# Editing a nanobody against a VOC domain-containing protein

The target is a VOC domain-containing protein from Actinomycetota.

Target sequence: MRSARGEIMIGDHTPVTTLGVSDLQRARDFYEGTLGFAPGTEMMDQGITYQSGSGAFFVYTSEFAGTNKATAMMFEVPGDAFDAEIATLRAKGVTFDTFEAEGTEWNDGVASMGEGEAVFRSVWFADPDGNILNLGSGMN

Starting nanobody, numbered sequentially like the target: EVQLQASGGGLVQAGGSLRLSCAASRSFSGFDVSGWYRQAPGKQRELVASIGIFGRTYYPDSVKGRFAISRDNAENTVYLQMNSLKPEDTAVYYCNTQRLSGKSFWGQGTQVTVSS

Every structure here is computed, and every statement about binding rests on a predicted interface rather than a measurement.

## G35V and S50Q

If the binder undergoes G35V in CDR1 and S50Q in CDR2, its complex with the target is predicted to form less readily. Both edits add bulk, but neither design can be placed reliably on the target, so contacts cannot explain the drop. The starting design remains the baseline.

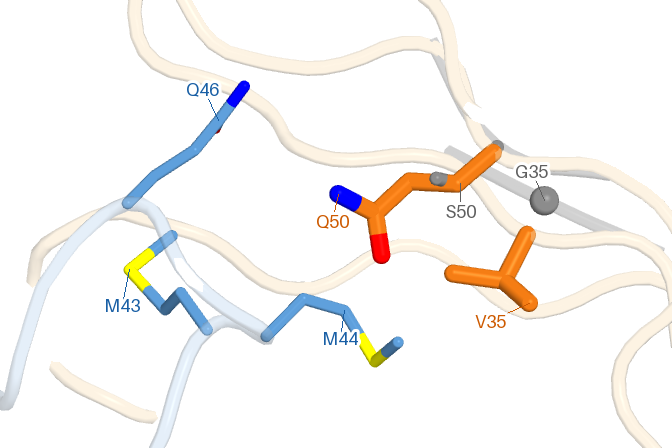
S50Q and G35V near target Met43, Met44 and Gln46, with the old binder laid onto the new pose, old side chains gray, new ones orange and target residues blue. In every panel, a dashed line is a polar contact in that particular model; the discussion ignores those that don't recur across predictions.

## V33Y and I53L

With V33Y in CDR1 and I53L in CDR2, the predicted complex stays about as it was. One edit adds an aromatic ring and the other moves a hydrophobic branch. The binding position remains uncertain, and neither edit is kept.

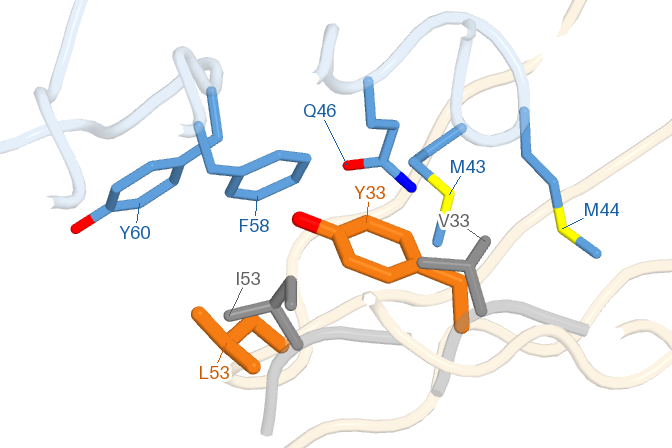
V33Y and I53L with target Met43, Met44, Gln46, Phe58 and Tyr60.

## V33M, S50L, I51N and S101H

Swap in V33M, S50L, I51N and S101H, and the nanobody ends up a weaker predicted binder. These edits span all three CDRs, and without a dependable pose none can be singled out. The baseline stands.

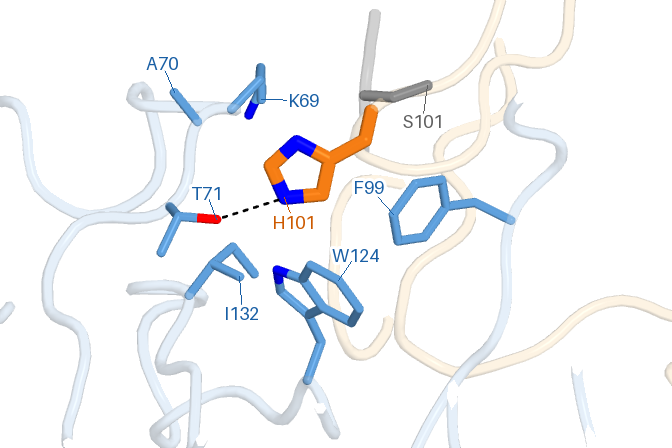
S101H near target Phe99, Trp124 and Ile132, with the old binder laid onto the new pose.

## G35A, T57S, N96D and G102L

If the binder takes G35A, T57S, N96D and G102L, the complex is expected to form less readily. The variant loses flexible glycines in CDR1 and CDR3 and gains a negative charge, but its placement is too uncertain to show what matters. It is set aside.

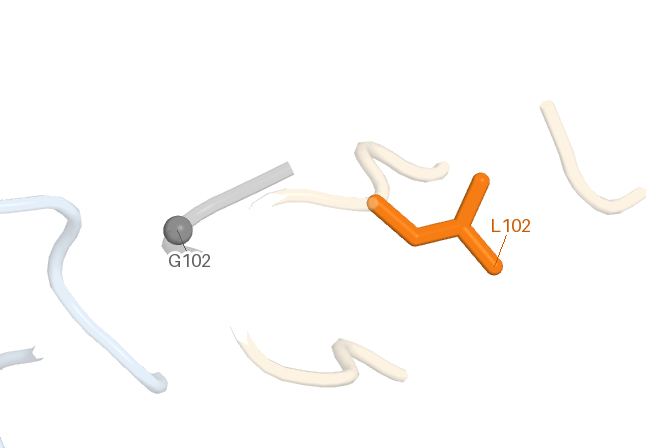
G102L, with the old binder laid onto the new pose and no target residue close enough to draw.

## S101R and G102A

Owing to S101R and G102A, the modelled complex weakens. CDR3 gains a long, positively charged side chain and probably loses some flexibility. There are still no trustworthy contacts to interpret, and the edits are dropped.

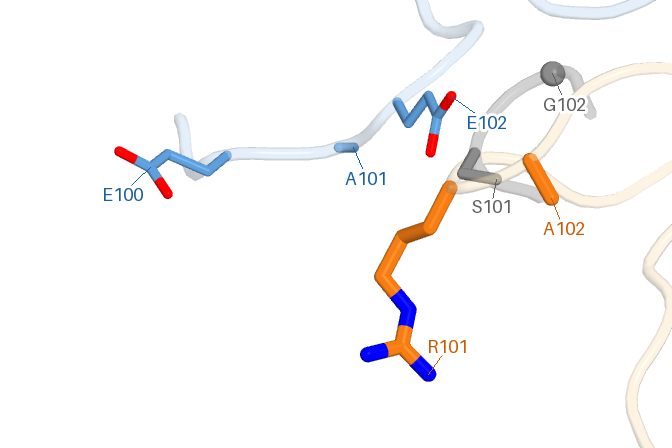
S101R and G102A near target Glu100, Ala101 and Glu102, with the old binder laid onto the new pose.

## G35K, S50D, I51L and G52T

Swap in G35K, S50D, I51L and G52T, and predicted binding is weaker. Charges replace small neutral residues at binder positions 35 and 50, which can be costly if they are buried without partners. The unresolved pose leaves that idea untested, and the baseline is unchanged.

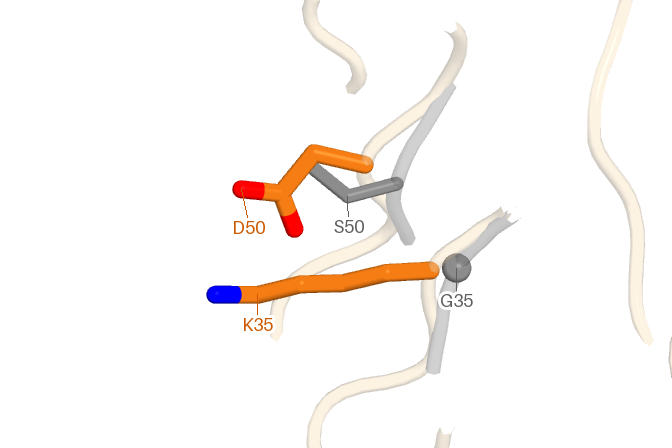
S50D and G35K, with the old binder laid onto the new pose and no target residue within drawing range.

## S50R, Y58R, N96Y and L100M

If the binder undergoes S50R and Y58R in CDR2, with N96Y and L100M in CDR3, the complex is predicted to form less readily. Despite the added positive charge, no clear binding arrangement emerges to explain the result. These edits are also discarded.

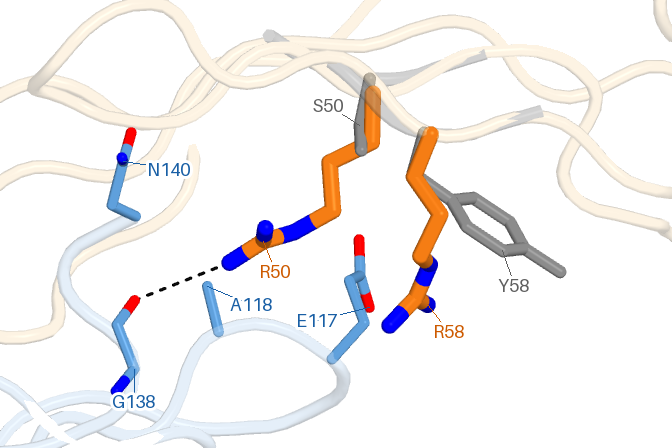
S50R and Y58R near target Glu117, Ala118 and Asn140, with the old binder laid onto the new pose.

## R56H and Y58K

Owing to R56H and Y58K in CDR2, the predicted complex strengthens greatly. The binder now has a credible position on the target. Its His56 forms a backbone hydrogen bond to target Gln46, while its Lys58 lies against target Asp45 and hydrogen bonds to that residue's backbone and to target Thr61.

Lysine plausibly suits this spot because its flexible chain can lie along the surface and bring an amino group to nearby oxygen atoms. The edits arrive together, so neither earns sole credit. Both enter the new baseline.

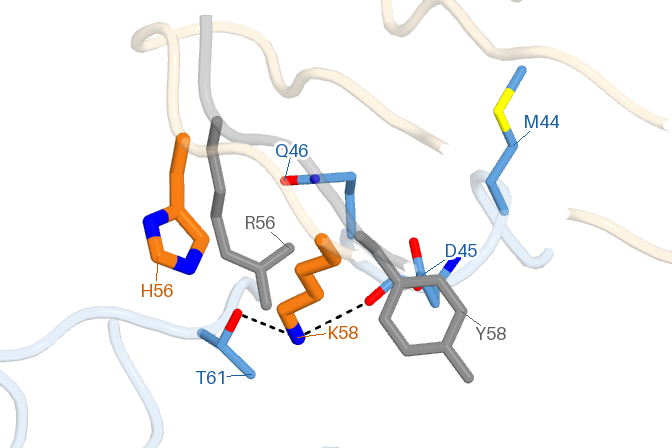
Y58K and R56H with target Met44, Asp45, Gln46 and Thr61.

## K58Q and Q98H

Swap in K58Q in CDR2 and Q98H in CDR3, and the nanobody ends up a weaker predicted binder. Its Gln58 preserves the contacts with target Asp45 but loses the hydrogen bond to Thr61. Its His98 still rests against target Met43 and Met44, but lacks the hydrogen bonds that Gln98 makes to the backbone of Glu42 and Met44.

Binder Ser101 gains a backbone hydrogen bond to target Gln51, apparently too little to compensate. Packing survives at both edited sites, which suggests that the polar contacts matter. The baseline keeps Lys58 and Gln98.

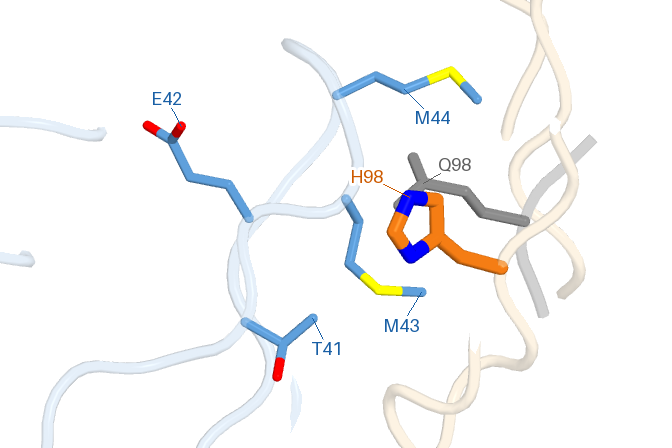
Q98H with target Thr41, Glu42, Met43 and Met44.

## I51P, G52E, K58T and Q98P

If the binder undergoes I51P, G52E, K58T and Q98P, the complex is expected to form far less readily. The pose becomes unreliable again. In the baseline, binder Ile51 and Gly52 only graze target Gln46, whereas Lys58 and Gln98 supply hydrogen bonds.

Threonine probably lacks lysine's reach, and proline has no hydrogen bond donor and may distort the binder's backbone. Any of these changes could contribute, and none is retained.

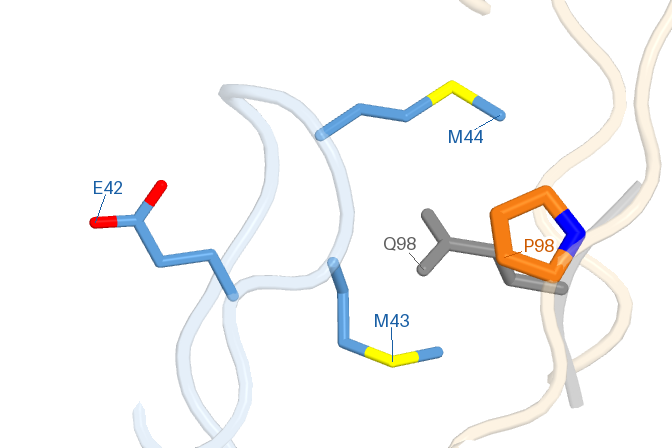
Q98P near target Glu42, Met43 and Met44, with the variant laid onto the earlier design's pose.

## H56N and G102V

With H56N in CDR2 and G102V in CDR3, the complex is predicted to hold about as well as before. Binder Asn56 keeps the bond to target Gln46, as is reasonable for a bond made through the backbone. Binder Val102 loses glycine's faint contact with target Thr41 and Met43.

Nearby, binder Leu100 gives up its backbone hydrogen bond to target Thr49 and gains packing against Met43. These shifts may offset each other, and the baseline stays.

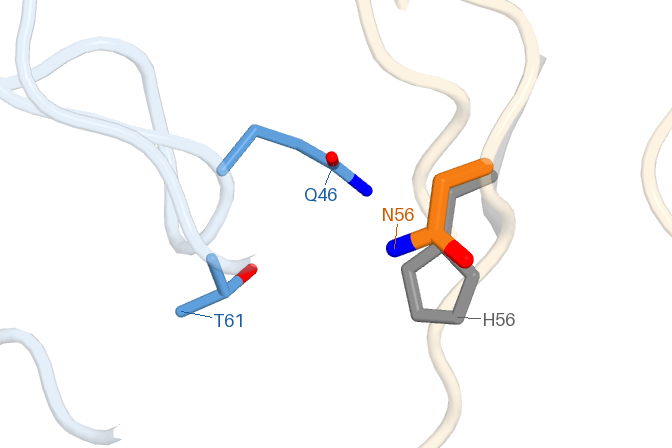
H56N with target Gln46 and Thr61.

## S50A and G52Y

Swap in S50A and G52Y in CDR2, and predicted binding is much weaker. The variant no longer has a well-defined position. In the baseline, binder Ser50 sits against target Met44 and hydrogen bonds to Asp45 and Gln46, and alanine lacks its hydroxyl group.

Tyrosine also puts a large ring where binder Gly52 just brushes target Gln46. Lost bonding, crowding or both could be responsible, and the edits are rejected.

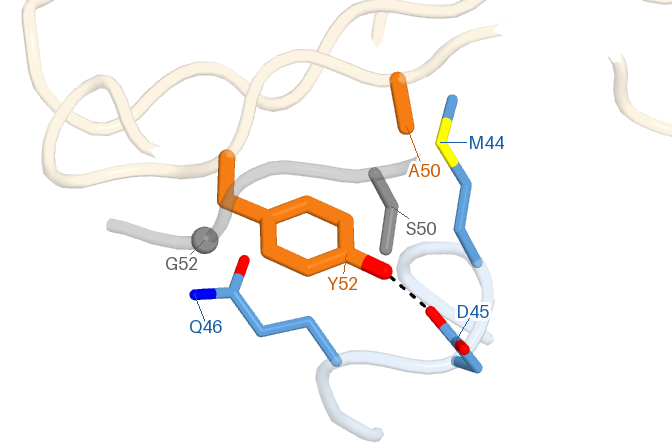
S50A and G52Y with target Met44, Asp45 and Gln46.

## D32P and I53P

If the binder undergoes D32P in CDR1 and I53P in CDR2, the complex is predicted to form more readily. Binder Asp32 has no lasting target contact, while Pro32 lightly touches target Met43. Binder Pro53 lies against target Phe58, as isoleucine does.

The contacts change too little to explain the gain. Proline restricts the backbone, so it may help hold these loops in a suitable shape. Both edits join the baseline.

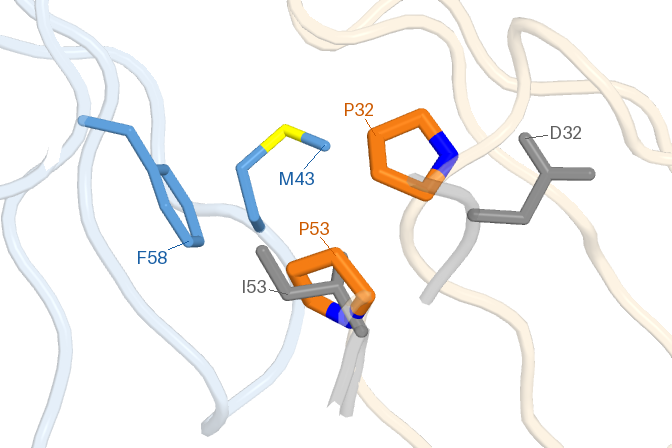
I53P and D32P with target Met43 and Phe58.

## S34T and K58Y

Owing to S34T in CDR1 and K58Y in CDR2, the modelled complex weakens sharply. Binder Thr34 skims target Met44 just as serine does. Binder Tyr58 packs against and hydrogen bonds to target Asp45, but loses lysine's bonds to the Asp45 backbone and Thr61, along with its packing against Gln46.

The disturbance spreads. Binder Ser50 trades its bond to target Asp45 for one to the Met44 backbone, Gln98 loses its bond to that backbone, and Pro53 leaves target Phe58. The rigid ring is the likelier cause, since the poorly placed starting design also has Tyr58, though S34T is not ruled out. Neither edit is kept.

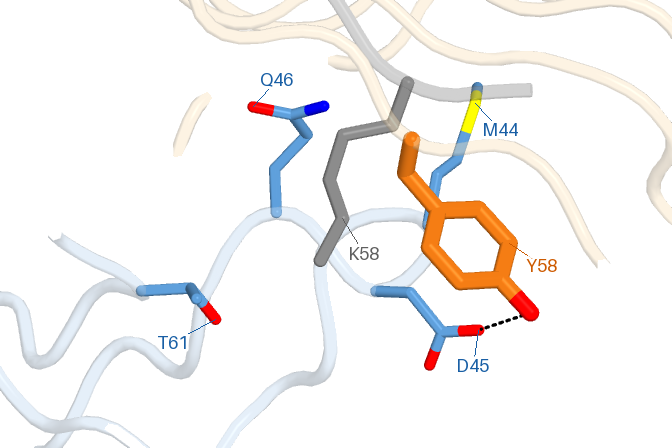
K58Y with target Met44, Asp45, Gln46 and Thr61.

## F28Y, I51L, G55D and L100I

Swap in F28Y, I51L, G55D and L100I, and the nanobody ends up a stronger predicted binder. Its CDR1 position 28 and CDR2 position 55 make no persistent target contact before or after, and Leu51 grazes target Gln46 as isoleucine does. In CDR3, Ile100 preserves leucine's packing against target Val16 and Phe58 and its backbone hydrogen bond to Thr49.

The differences appear elsewhere. Binder Ser50 now packs against target Gln46, His56 meets Thr61, and Pro53 shifts from Phe58 to Tyr60. A subtle reseating of CDR2 may explain the gain, and all four edits are carried forward.

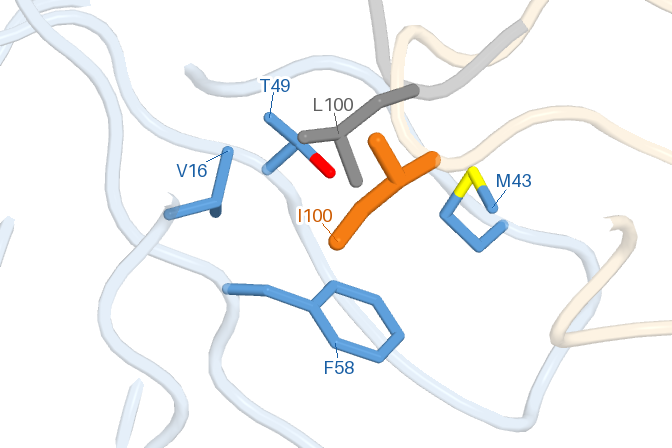
L100I with target Val16, Met43, Thr49 and Phe58.

## L51I and T57E

If the binder undergoes L51I and T57E in CDR2, the complex is expected to form about as readily. Both positions have only marginal contact with target Gln46, before and after, which may explain the tolerance. Restoring Ile51 at no evident cost hints that I51L is not the main source of the previous gain. The baseline is retained.

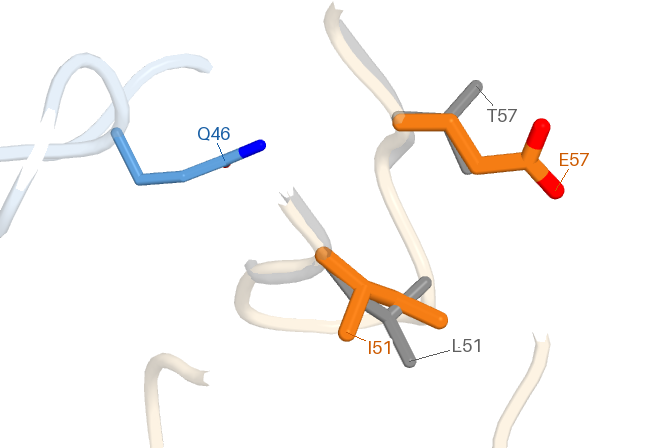
L51I and T57E with target Gln46.

## The best design

The best design carries F28Y, D32P, I51L, I53P, G55D, R56H, Y58K and L100I. It is predicted to bind far better than the start, with moderate confidence in the modelled interface.

Final sequence: EVQLQASGGGLVQAGGSLRLSCAASRSYSGFPVSGWYRQAPGKQRELVASLGPFDHTKYPDSVKGRFAISRDNAENTVYLQMNSLKPEDTAVYYCNTQRISGKSFWGQGTQVTVSS

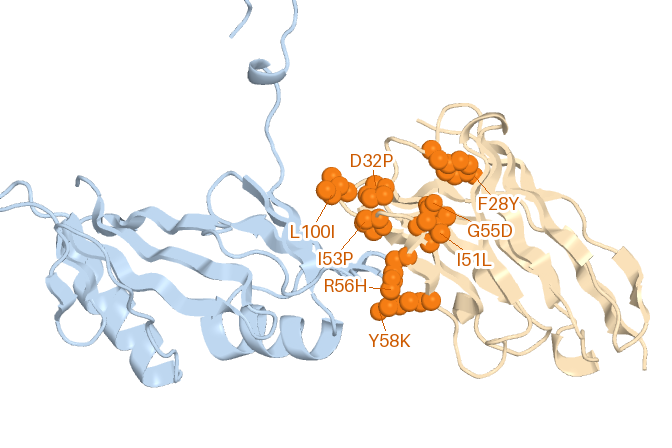
The whole final complex, with the target pale blue, the binder pale orange and side chains that differ from the start as orange spheres.

## What this target wants

The predictions favor a binder that surrounds target Met43 through Gln46. Binder Val33, Asn96, Gln98 and the framework residues Tyr37 and Leu47 all pack against target Met44. Beside this packing, the preferred polar groups are a small hydroxyl at binder position 50 for target Asp45 and Gln46, lysine at 58 for the Asp45 backbone and Thr61, and glutamine at 98 for the Met44 backbone.

The predictions also favor a branched hydrophobic residue at binder position 100 against target Val16 and Phe58, and proline at 53 against Tyr60, introduced together with Pro32. Position 56 bonds through its backbone and appears to accept histidine or asparagine.

They disfavor replacing binder Ser50, Lys58 or Gln98, and enlarging Gly35 or Gly52. Every such change comes with other edits, so these warnings are firmest where specific hydrogen bonds are seen to disappear, at positions 58 and 98.